# Tuning an antibody Fv against YafY

The starting design is an antibody Fv that sits across the strands of YafY, a DNA-binding transcriptional regulator from Paenibacillaceae; the sequence used may be just one domain. Every structure and binding verdict here comes from computation, with no experiment behind it.

Target: MFKELKRYAGRQVHIIYWDRKGAMTQRRIRIQTVDDMLLRAYCCERKAPRVFAVNRVLAVFPANEEAVSSRK

Starting design: VH: QVQLQQSGAELAKPGASVNLSCKASGYTNTFYLAHWVKQRPGQGLEWIGYIYVGRGRISYNQQFKDKATLTADKSSSTAYMQLSRLTYEDSSVYYCARLEFSPRTGRLGMHVWGTGTTVTVSS VL: DVLMTQIPLSLPVSLGDQASISCRSSQNLLSSNGNTYLEWYLQKPGQSPKLLIYKVSNRASGVPDRFSGSGSGTDFTLKISRVEAEDLGVYYCFQSSYYQQTFGSGTKLEIK

Predicted structure:
């Protein structure tokens, strides 16, 4: 998971995130920095910085964003 | 377009185990939960648990944690449930259901269901 | 454990009536991302359950707009504005905001 998240640094993605209450959630984020334990991101839904535990990220996939794709 | 194909009816003796399968066919997104649900004749729905097929993450209803074992094979798009130490109380229809995550709609509910597998425990 | 209480257990109606089904949880269903994972299912006689509503108020694909969901926190409602024969069956609410996920006991919608 860390390597997958690192490939999307600076991009908008969706993540499947398993929260501490046990909910499987989908979140739209812009990845800022990633290390082995922590994902620091901007949460697009809450419009605020958020920190996620990497071991609770179950999947990452590209956000559907035309403007972002033009810079790949 | 996604269909869930459940394995055929099971007839088993008390104390035995059975293995149920749930194969997804058709185009599917790669991010989903496979849920299992029990329904006794004339009764309501009981949630057994789910497996996140991509990473094998599992959650169980506490009442089923010693009864059911969930596994999955990503390459065949098949989820499995083993029911162990069967009793007459395990005689039920067992449904599988898929919950998907979509880029456009986010997390869905259990929007695709199998037709169920009947398990009959009889001496 | 999160208990899901449905009221009524049986709801006799005439075709064309409005129907209202209540679901109450013993705990707040608001998740950390601001979503509430409260769903409604219909099981018609002899059929598998079918998703009607997810995240409180979103209709699943192919669900008629006479179905609407509402509520927040612990109190939720499913409404059918004009009951049709195809709407008959047992309705279940379901919460998935916690590790232990829970169906309500069901509400049977039936003809008077």
């Amino acid at each position: 998971m860390f390597k997958e998240l690192k490939r999307y640094a600076g991009r908008q993605v969706h993540i499947i995130y398993w929260d501490r209450k046990g909910a499987m959630t989908q979140r739209r984020i812009r990845i800022q920095t990633v290390d082995d334990m922590l994902l620091r991101a901007y949460c697009c839904e809450r419009k605020a910085p958020r920190v996620f535990a990497v071991n609770r990220v179950l999947a990452v996939f590209p956000a559907n964003e035309e403007a972002v794709s033009s810079r790949k | 377009q996604v269909q869930l194909q459940q394995s055929g009816a099971e007839l088993a003796k008390p104390g035995a185990s059975v293995n149920l399968s749930c194969k997804a066919s058709g185009y599917t997104n790669t991010f989903y939960l496979a849920h299992w649900v029990k329904q006794r004749p004339g009764q309501g729905l009981e949630w057994i648990g789910y497996i996140y097929v991509g990473r094998g993450r599992i959650s169980y209803n506490q009442q089923f944690k010693d009864k059911a074992t969930l596994t999955a094979d990503k390459s065949s798009s098949t989820a499995y449930m083993q029911l162990s130490r069967l009793t007459y109380e395990d005689s039920s229809v067992y449904y599988c259901a898929r919950l998907e995550f979509s880029p456009r709609t986010g997390r869905l509910g259990m929007h695709v269901w199998g037709t169920g597998t009947t398990v009959t425990v009889s001496s | 454990d999160v208990l899901m209480t449905q009221i009524p257990l049986s709801l006799p109606v005439s075709l064309g009536d409005q129907a209202s089904i209540s679901c109450r949880s013993s705990q707040n269903l608001l998740s950390s991302n601001g979503n509430t994972y409260l769903e409604w299912y219909l099981q018609k006689p002899g059929q598998s359950p079918k998703l009607l509503i997810y995240k409180v108020s979103n209709r699943a694909s192919g669900v008629p707009d006479r179905f609407s969901g509402s509520g927040s926190g612990t109190d939720f409602t499913l409404k059918i504005s004009r009951v049709e024969a195809e709407d008959l069956g047992v309705y279940y609410c379901f919460q998935s905001s916690y590790y232990q996920q829970t169906f309500g006991s069901g509400t049977k919608l039936e003809i008077k």

Numbering is sequential along each chain. Heavy-chain Phe31, Tyr52, Arg57 and Phe101 cover a hydrophobic patch formed by the target's Ile16, Trp18, Met24, Leu58, Ala59 and Phe61. The light chain meets a more polar region around target Asp19, Lys21, Thr25 and Arg27. Each mutant is built on the best design so far, the template, and compared with it.

1. Heavy-chain p.Ser102Leu + p.Arg104Asn + p.Gly106Ile with light-chain p.Tyr37Lys has a strongly negative predicted effect. In the template, heavy-chain Ser102 makes a backbone hydrogen bond to target Gln26, and light-chain Tyr37 rests on target Thr25. The mutant cannot be placed reliably, and no single swap can be blamed.

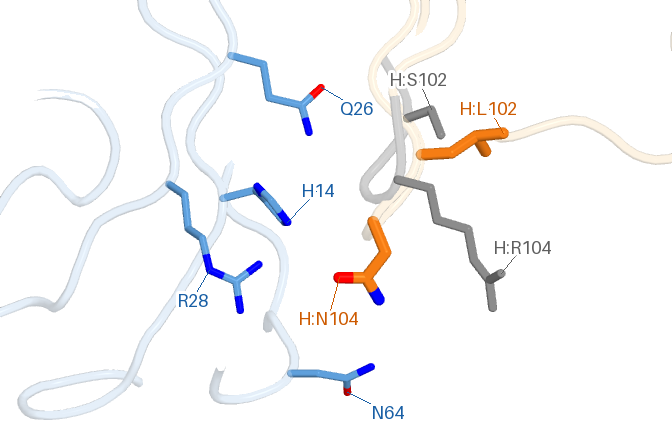
Heavy-chain p.Arg104Asn + p.Ser102Leu near target His14, Gln26 and Arg28, with old side chains gray, new ones orange and target residues blue. Dashes in these pictures mark polar contacts in a single prediction; the text follows the consensus of the predictions, so the two can differ.

2. Light-chain p.Ser97Trp is about as likely to bind as the template, by the model. Serine only grazes target Lys21 and Ala23, while tryptophan presses against both and Asp19. Light-chain Ser31 loses its hydrogen bond to that aspartate, which may offset the gain. The swap is not kept.

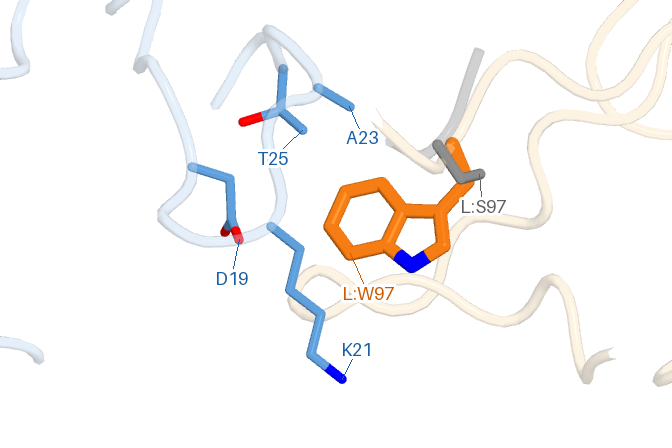
Light-chain p.Ser97Trp beside target Asp19, Lys21 and Ala23.

3. With heavy-chain p.Tyr52Pro + p.Arg55Gly + p.Arg107Ser and light-chain p.Ser97Asn, the model finds binding far less likely. No dependable pose emerges. The heavy-chain swaps remove side chains that touch target Leu58, form a salt bridge with Glu4 and hydrogen-bond to the Met24 backbone; any of these losses could matter.

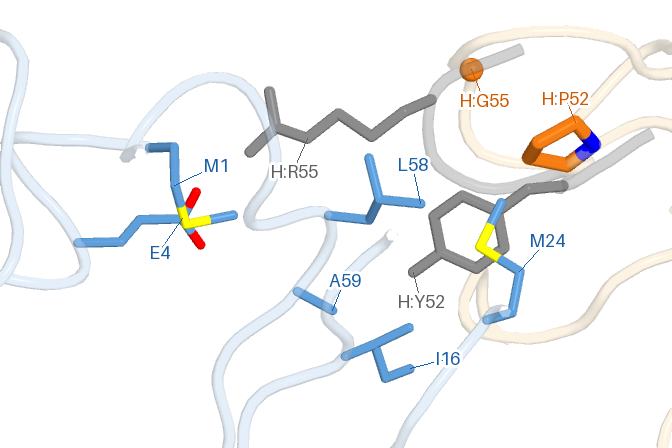
Heavy-chain p.Arg55Gly + p.Tyr52Pro, laid onto the template's pose, near target Glu4, Met24 and Leu58.

4. For light-chain p.Asn35Phe, the predicted effect is neutral. Neither side chain holds a steady contact with the target, and the template stays as it is.

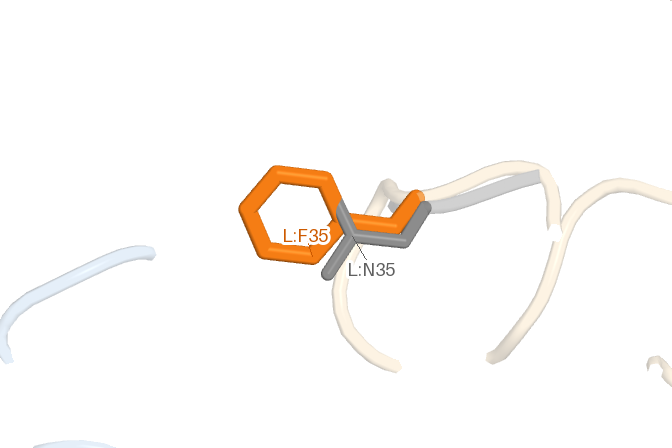
Light-chain p.Asn35Phe, with no target residue close enough to draw.

5. Light-chain p.Ser97Lys is far less likely to bind, by the model, and has no trustworthy pose. The serine lies beside target Lys21. Since the larger tryptophan is tolerated here, charge repulsion is a more plausible cause than bulk.

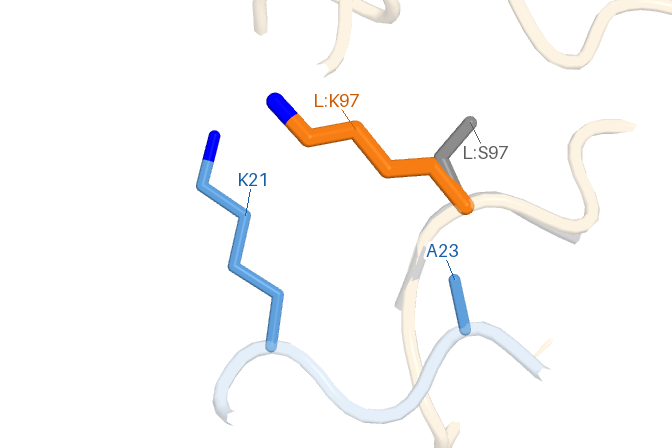
Light-chain p.Ser97Lys, laid onto the template's pose, beside target Lys21 and Ala23.

6. Light-chain p.Tyr98Phe leaves predicted binding about the same and is not kept. Both rings lie against target Lys21, suggesting that the hydroxyl is dispensable.

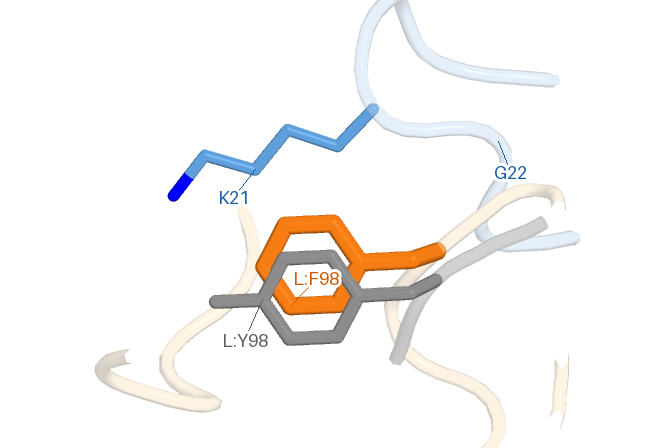
Light-chain p.Tyr98Phe beside target Lys21 and Gly22.

7. Light-chain p.Tyr98Leu has a neutral predicted effect. Leucine keeps the contact with target Lys21, whose long hydrocarbon stem apparently needs no aromatic partner. The template retains tyrosine.

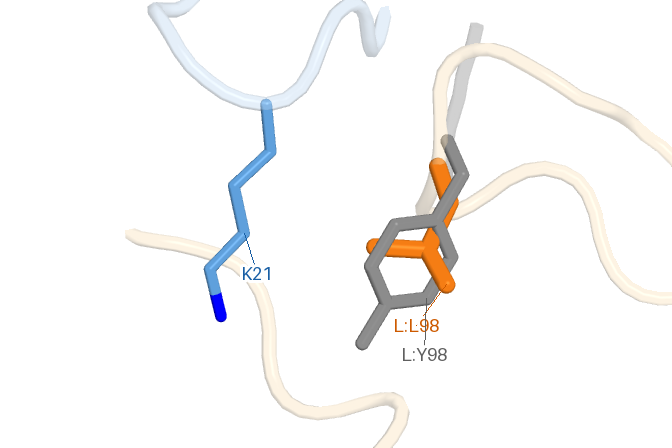
Light-chain p.Tyr98Leu beside target Lys21.

8. Heavy-chain p.Leu33Asp + p.Arg55Lys with light-chain p.Asn33His + p.Tyr98Gln makes binding much less likely, by the model. The original residues touch target Met24, Glu4, Arg27 and Lys21, among others, but the mutant's placement is uncertain. Putting a charge where heavy-chain Leu33 meets the greasy target Met24 could be costly, though that swap is not isolated.

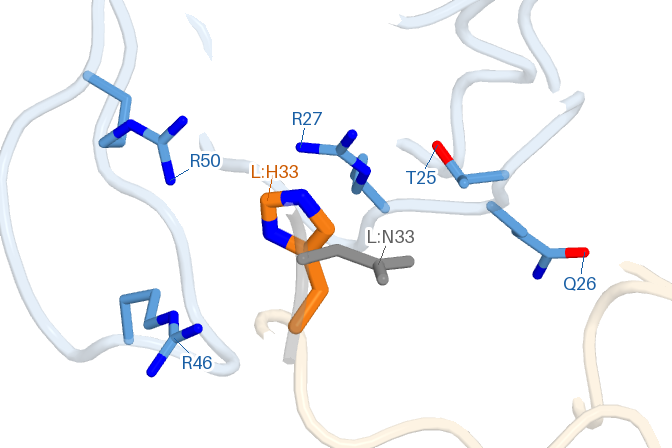
Light-chain p.Asn33His near target Thr25, Arg27 and Arg46.

9. Light-chain p.Gly34Trp is more likely to bind, by the model, and becomes the template. Glycine has no lasting target contact, whereas tryptophan lies against target Arg46, plausibly because a broad aromatic ring suits arginine's flat, charged end. The gain comes even though heavy-chain Arg55 loses its salt bridge to target Glu4.

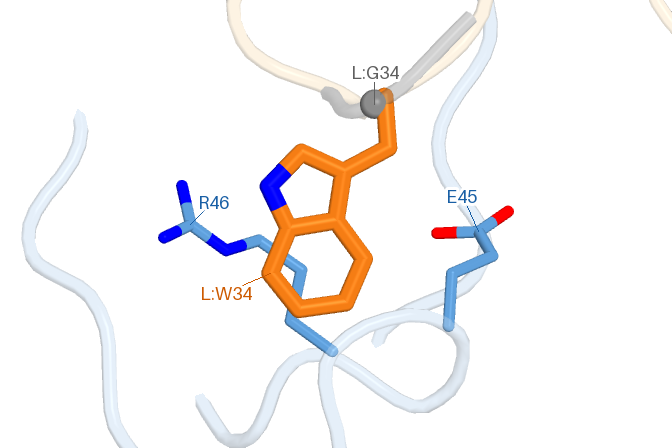
Light-chain p.Gly34Trp beside target Glu45 and Arg46.

10. The predicted effect of heavy-chain p.Arg107Gln is negative. Arginine hydrogen-bonds to the backbone of target Met24; glutamine, perhaps too short, finds no steady partner. Heavy-chain Phe101 also loses target Met24, and heavy-chain Ser102 loses its bond to target Gln26. The salt bridge to target Glu4 returns without rescuing the mutant.

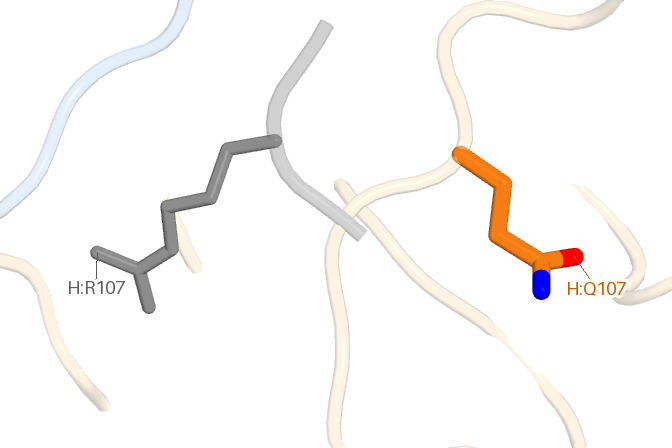
Heavy-chain p.Arg107Gln, with the template laid onto the new pose and no target residue close enough to draw.

11. Heavy-chain p.Arg57Leu + p.Ser102Asp with light-chain p.Tyr98Leu + p.Tyr99Asp is less likely to bind, by the model. Heavy-chain Leu57 still touches target Trp18 and Leu58, but position 102 loses its bond to target Gln26. Light-chain Tyr99 spans target Trp18, Arg20, Lys21 and Gly22, whereas aspartate reaches only Gly22, and light-chain Leu98 now misses Lys21. The aspartates are reasonable suspects, though neither is tested alone.

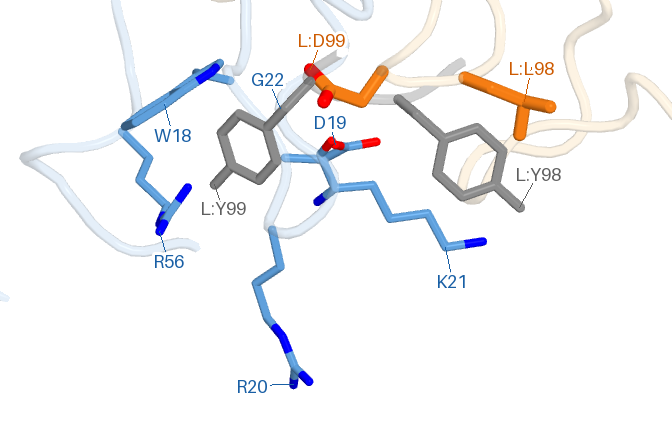
Light-chain p.Tyr99Asp + p.Tyr98Leu near target Trp18, Arg20, Lys21 and Gly22.

12. For heavy-chain p.Phe31Trp + p.Ser102Val + p.Gly106Asn with light-chain p.Tyr37Arg, the predicted effect is strongly negative. Heavy-chain Phe31 normally fits against target Ile16, Ala59 and Phe61, and light-chain Tyr37 against target Ala23 and Thr25. Without a reliable new pose, the contacts cannot identify the cause.

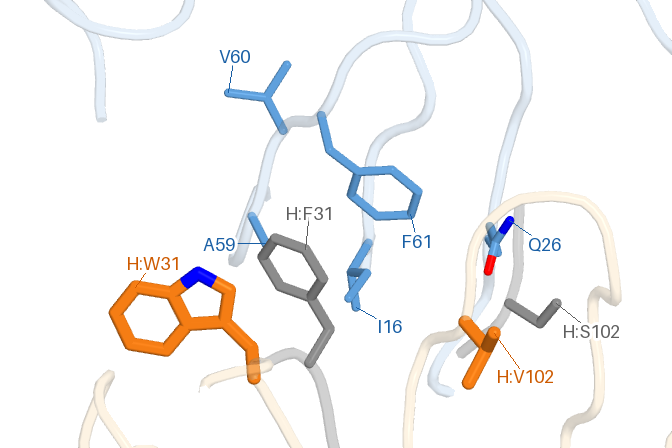
Heavy-chain p.Phe31Trp + p.Ser102Val, laid onto the template's pose, near target Ile16, Gln26 and Phe61.

13. Light-chain p.Asn33Ser has a positive predicted effect and is carried forward. Serine keeps asparagine's contacts with target Thr25 and Arg27, while neighbouring light-chain Ser32 gains a backbone hydrogen bond to that arginine. The smaller side chain may let the loop settle closer.

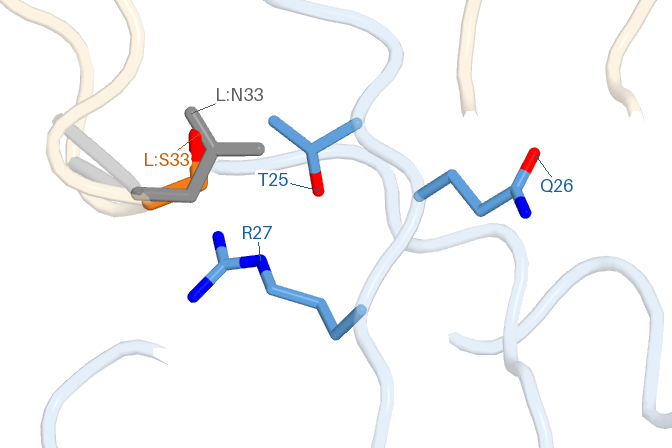
Light-chain p.Asn33Ser beside target Thr25, Gln26 and Arg27.

14. Heavy-chain p.Phe101Tyr makes the design less likely to bind, by the model. The ring keeps target Ile16 and Gln26 but loses Met24, and the backbone bond from light-chain Ser32 to target Arg27 disappears. The added hydroxyl may shift the ring on this largely nonpolar surface.

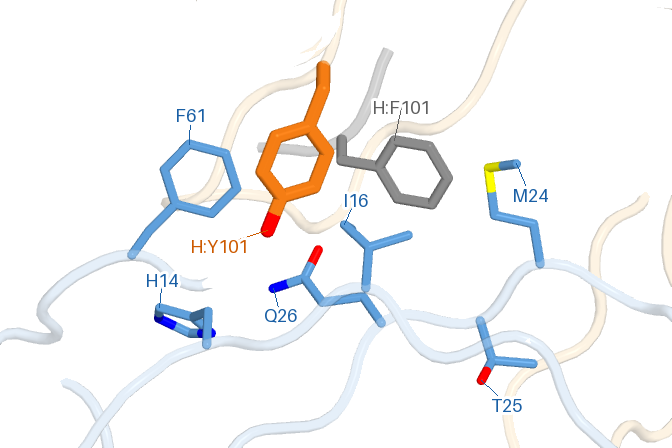
Heavy-chain p.Phe101Tyr among target Ile16, Met24 and Gln26.

15. Heavy-chain p.Tyr50Gln + p.Arg57Val with light-chain p.Ser32Glu + p.Asn35Phe has a positive predicted effect, and all four swaps join the template. Heavy-chain Gln50 largely gives up tyrosine's contact with target Met24, while heavy-chain Val57 trades target Leu58 for Met24 and keeps Trp18. Light-chain Phe35, neutral alone earlier, now reaches target Glu45. Light-chain Glu32 loses serine's hydrogen bonds to target Asp19 and Arg27 and puts a like charge near that aspartate. Heavy-chain Arg55 and Arg107 gain hydrogen bonds to target Val57 and Gln26, respectively. The credit belongs to the set.

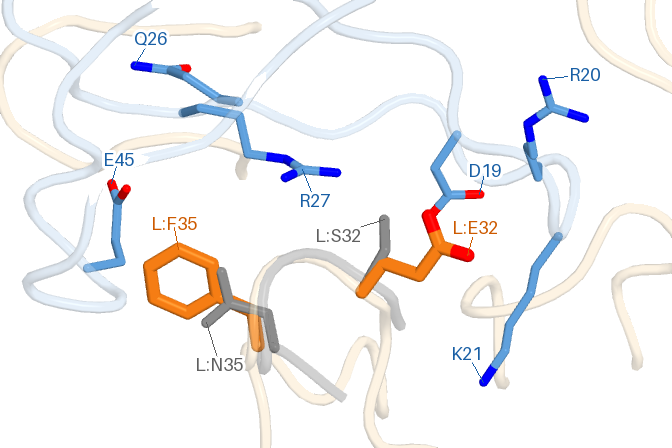
Light-chain p.Ser32Glu + p.Asn35Phe near target Asp19, Arg27 and Glu45.

16. Light-chain p.Trp34Gly is about as likely to bind as the template, by the model, so tryptophan stays. Glycine only brushes target Arg46. The contacts do not explain why undoing an earlier gain costs so little, though the intervening swaps in this loop may compensate.

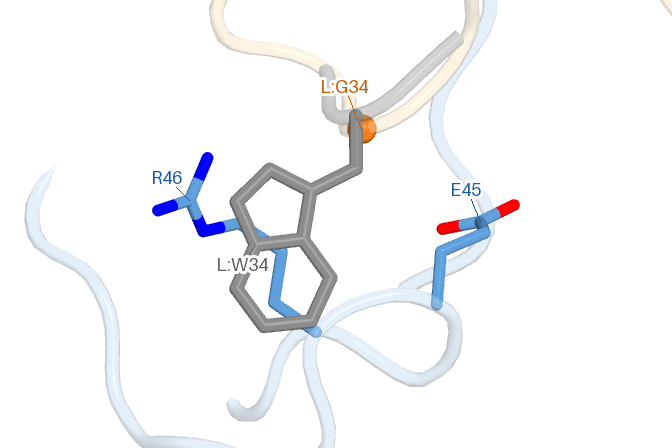
Light-chain p.Trp34Gly beside target Glu45 and Arg46.

The best design overall is mutant 15, which carries heavy-chain p.Tyr50Gln + p.Arg57Val and light-chain p.Ser32Glu + p.Asn33Ser + p.Gly34Trp + p.Asn35Phe. By the model, it is far more likely to bind than the start, and its interface is confidently predicted.

Final design: VH: QVQLQQSGAELAKPGASVNLSCKASGYTNTFYLAHWVKQRPGQGLEWIGQIYVGRGVISYNQQFKDKATLTADKSSSTAYMQLSRLTYEDSSVYYCARLEFSPRTGRLGMHVWGTGTTVTVSS VL: DVLMTQIPLSLPVSLGDQASISCRSSQNLLSESWFTYLEWYLQKPGQSPKLLIYKVSNRASGVPDRFSGSGSGTDFTLKISRVEAEDLGVYYCFQSSYYQQTFGSGTKLEIK

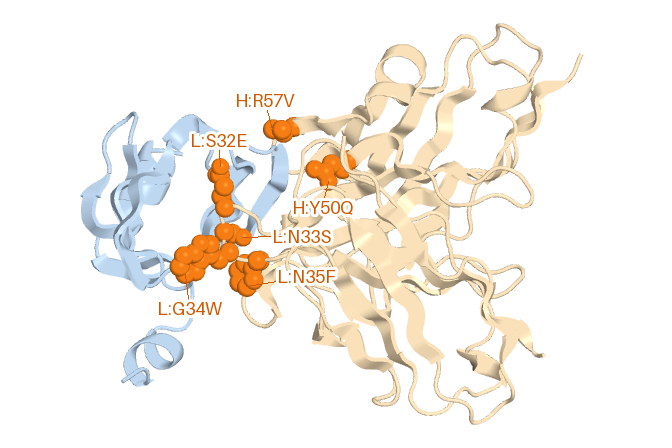
The final complex, with the target pale blue, the binder pale orange and side chains that differ from the start as orange spheres.

So what does YafY want from a binder? On the heavy chain, the predictions favor nonpolar cover from Phe31, Tyr52, Val57 and Phe101 over the target's Ile16, Met24 and their neighbours. They also favor the long Arg107 and the backbone of Ser102 hydrogen-bonding to target Met24 and Gln26. Of these positions, only 101 and 107 are tested by single swaps.

On the light chain, they favor a small serine at 33 beside target Thr25 and Arg27, and aromatic rings at 34 and 35 toward target Arg46 and Glu45, although Trp34 is dispensable in the final loop. Light-chain Tyr37 and Tyr99 remain part of the interface, and position 98 accepts phenylalanine or leucine.

The predictions argue against lysine at light-chain 97, tyrosine at heavy-chain 101 and glutamine at heavy-chain 107. Every mutant that replaces heavy-chain Ser102 or puts a positive charge at light-chain 37 also fares worse, though always alongside other swaps.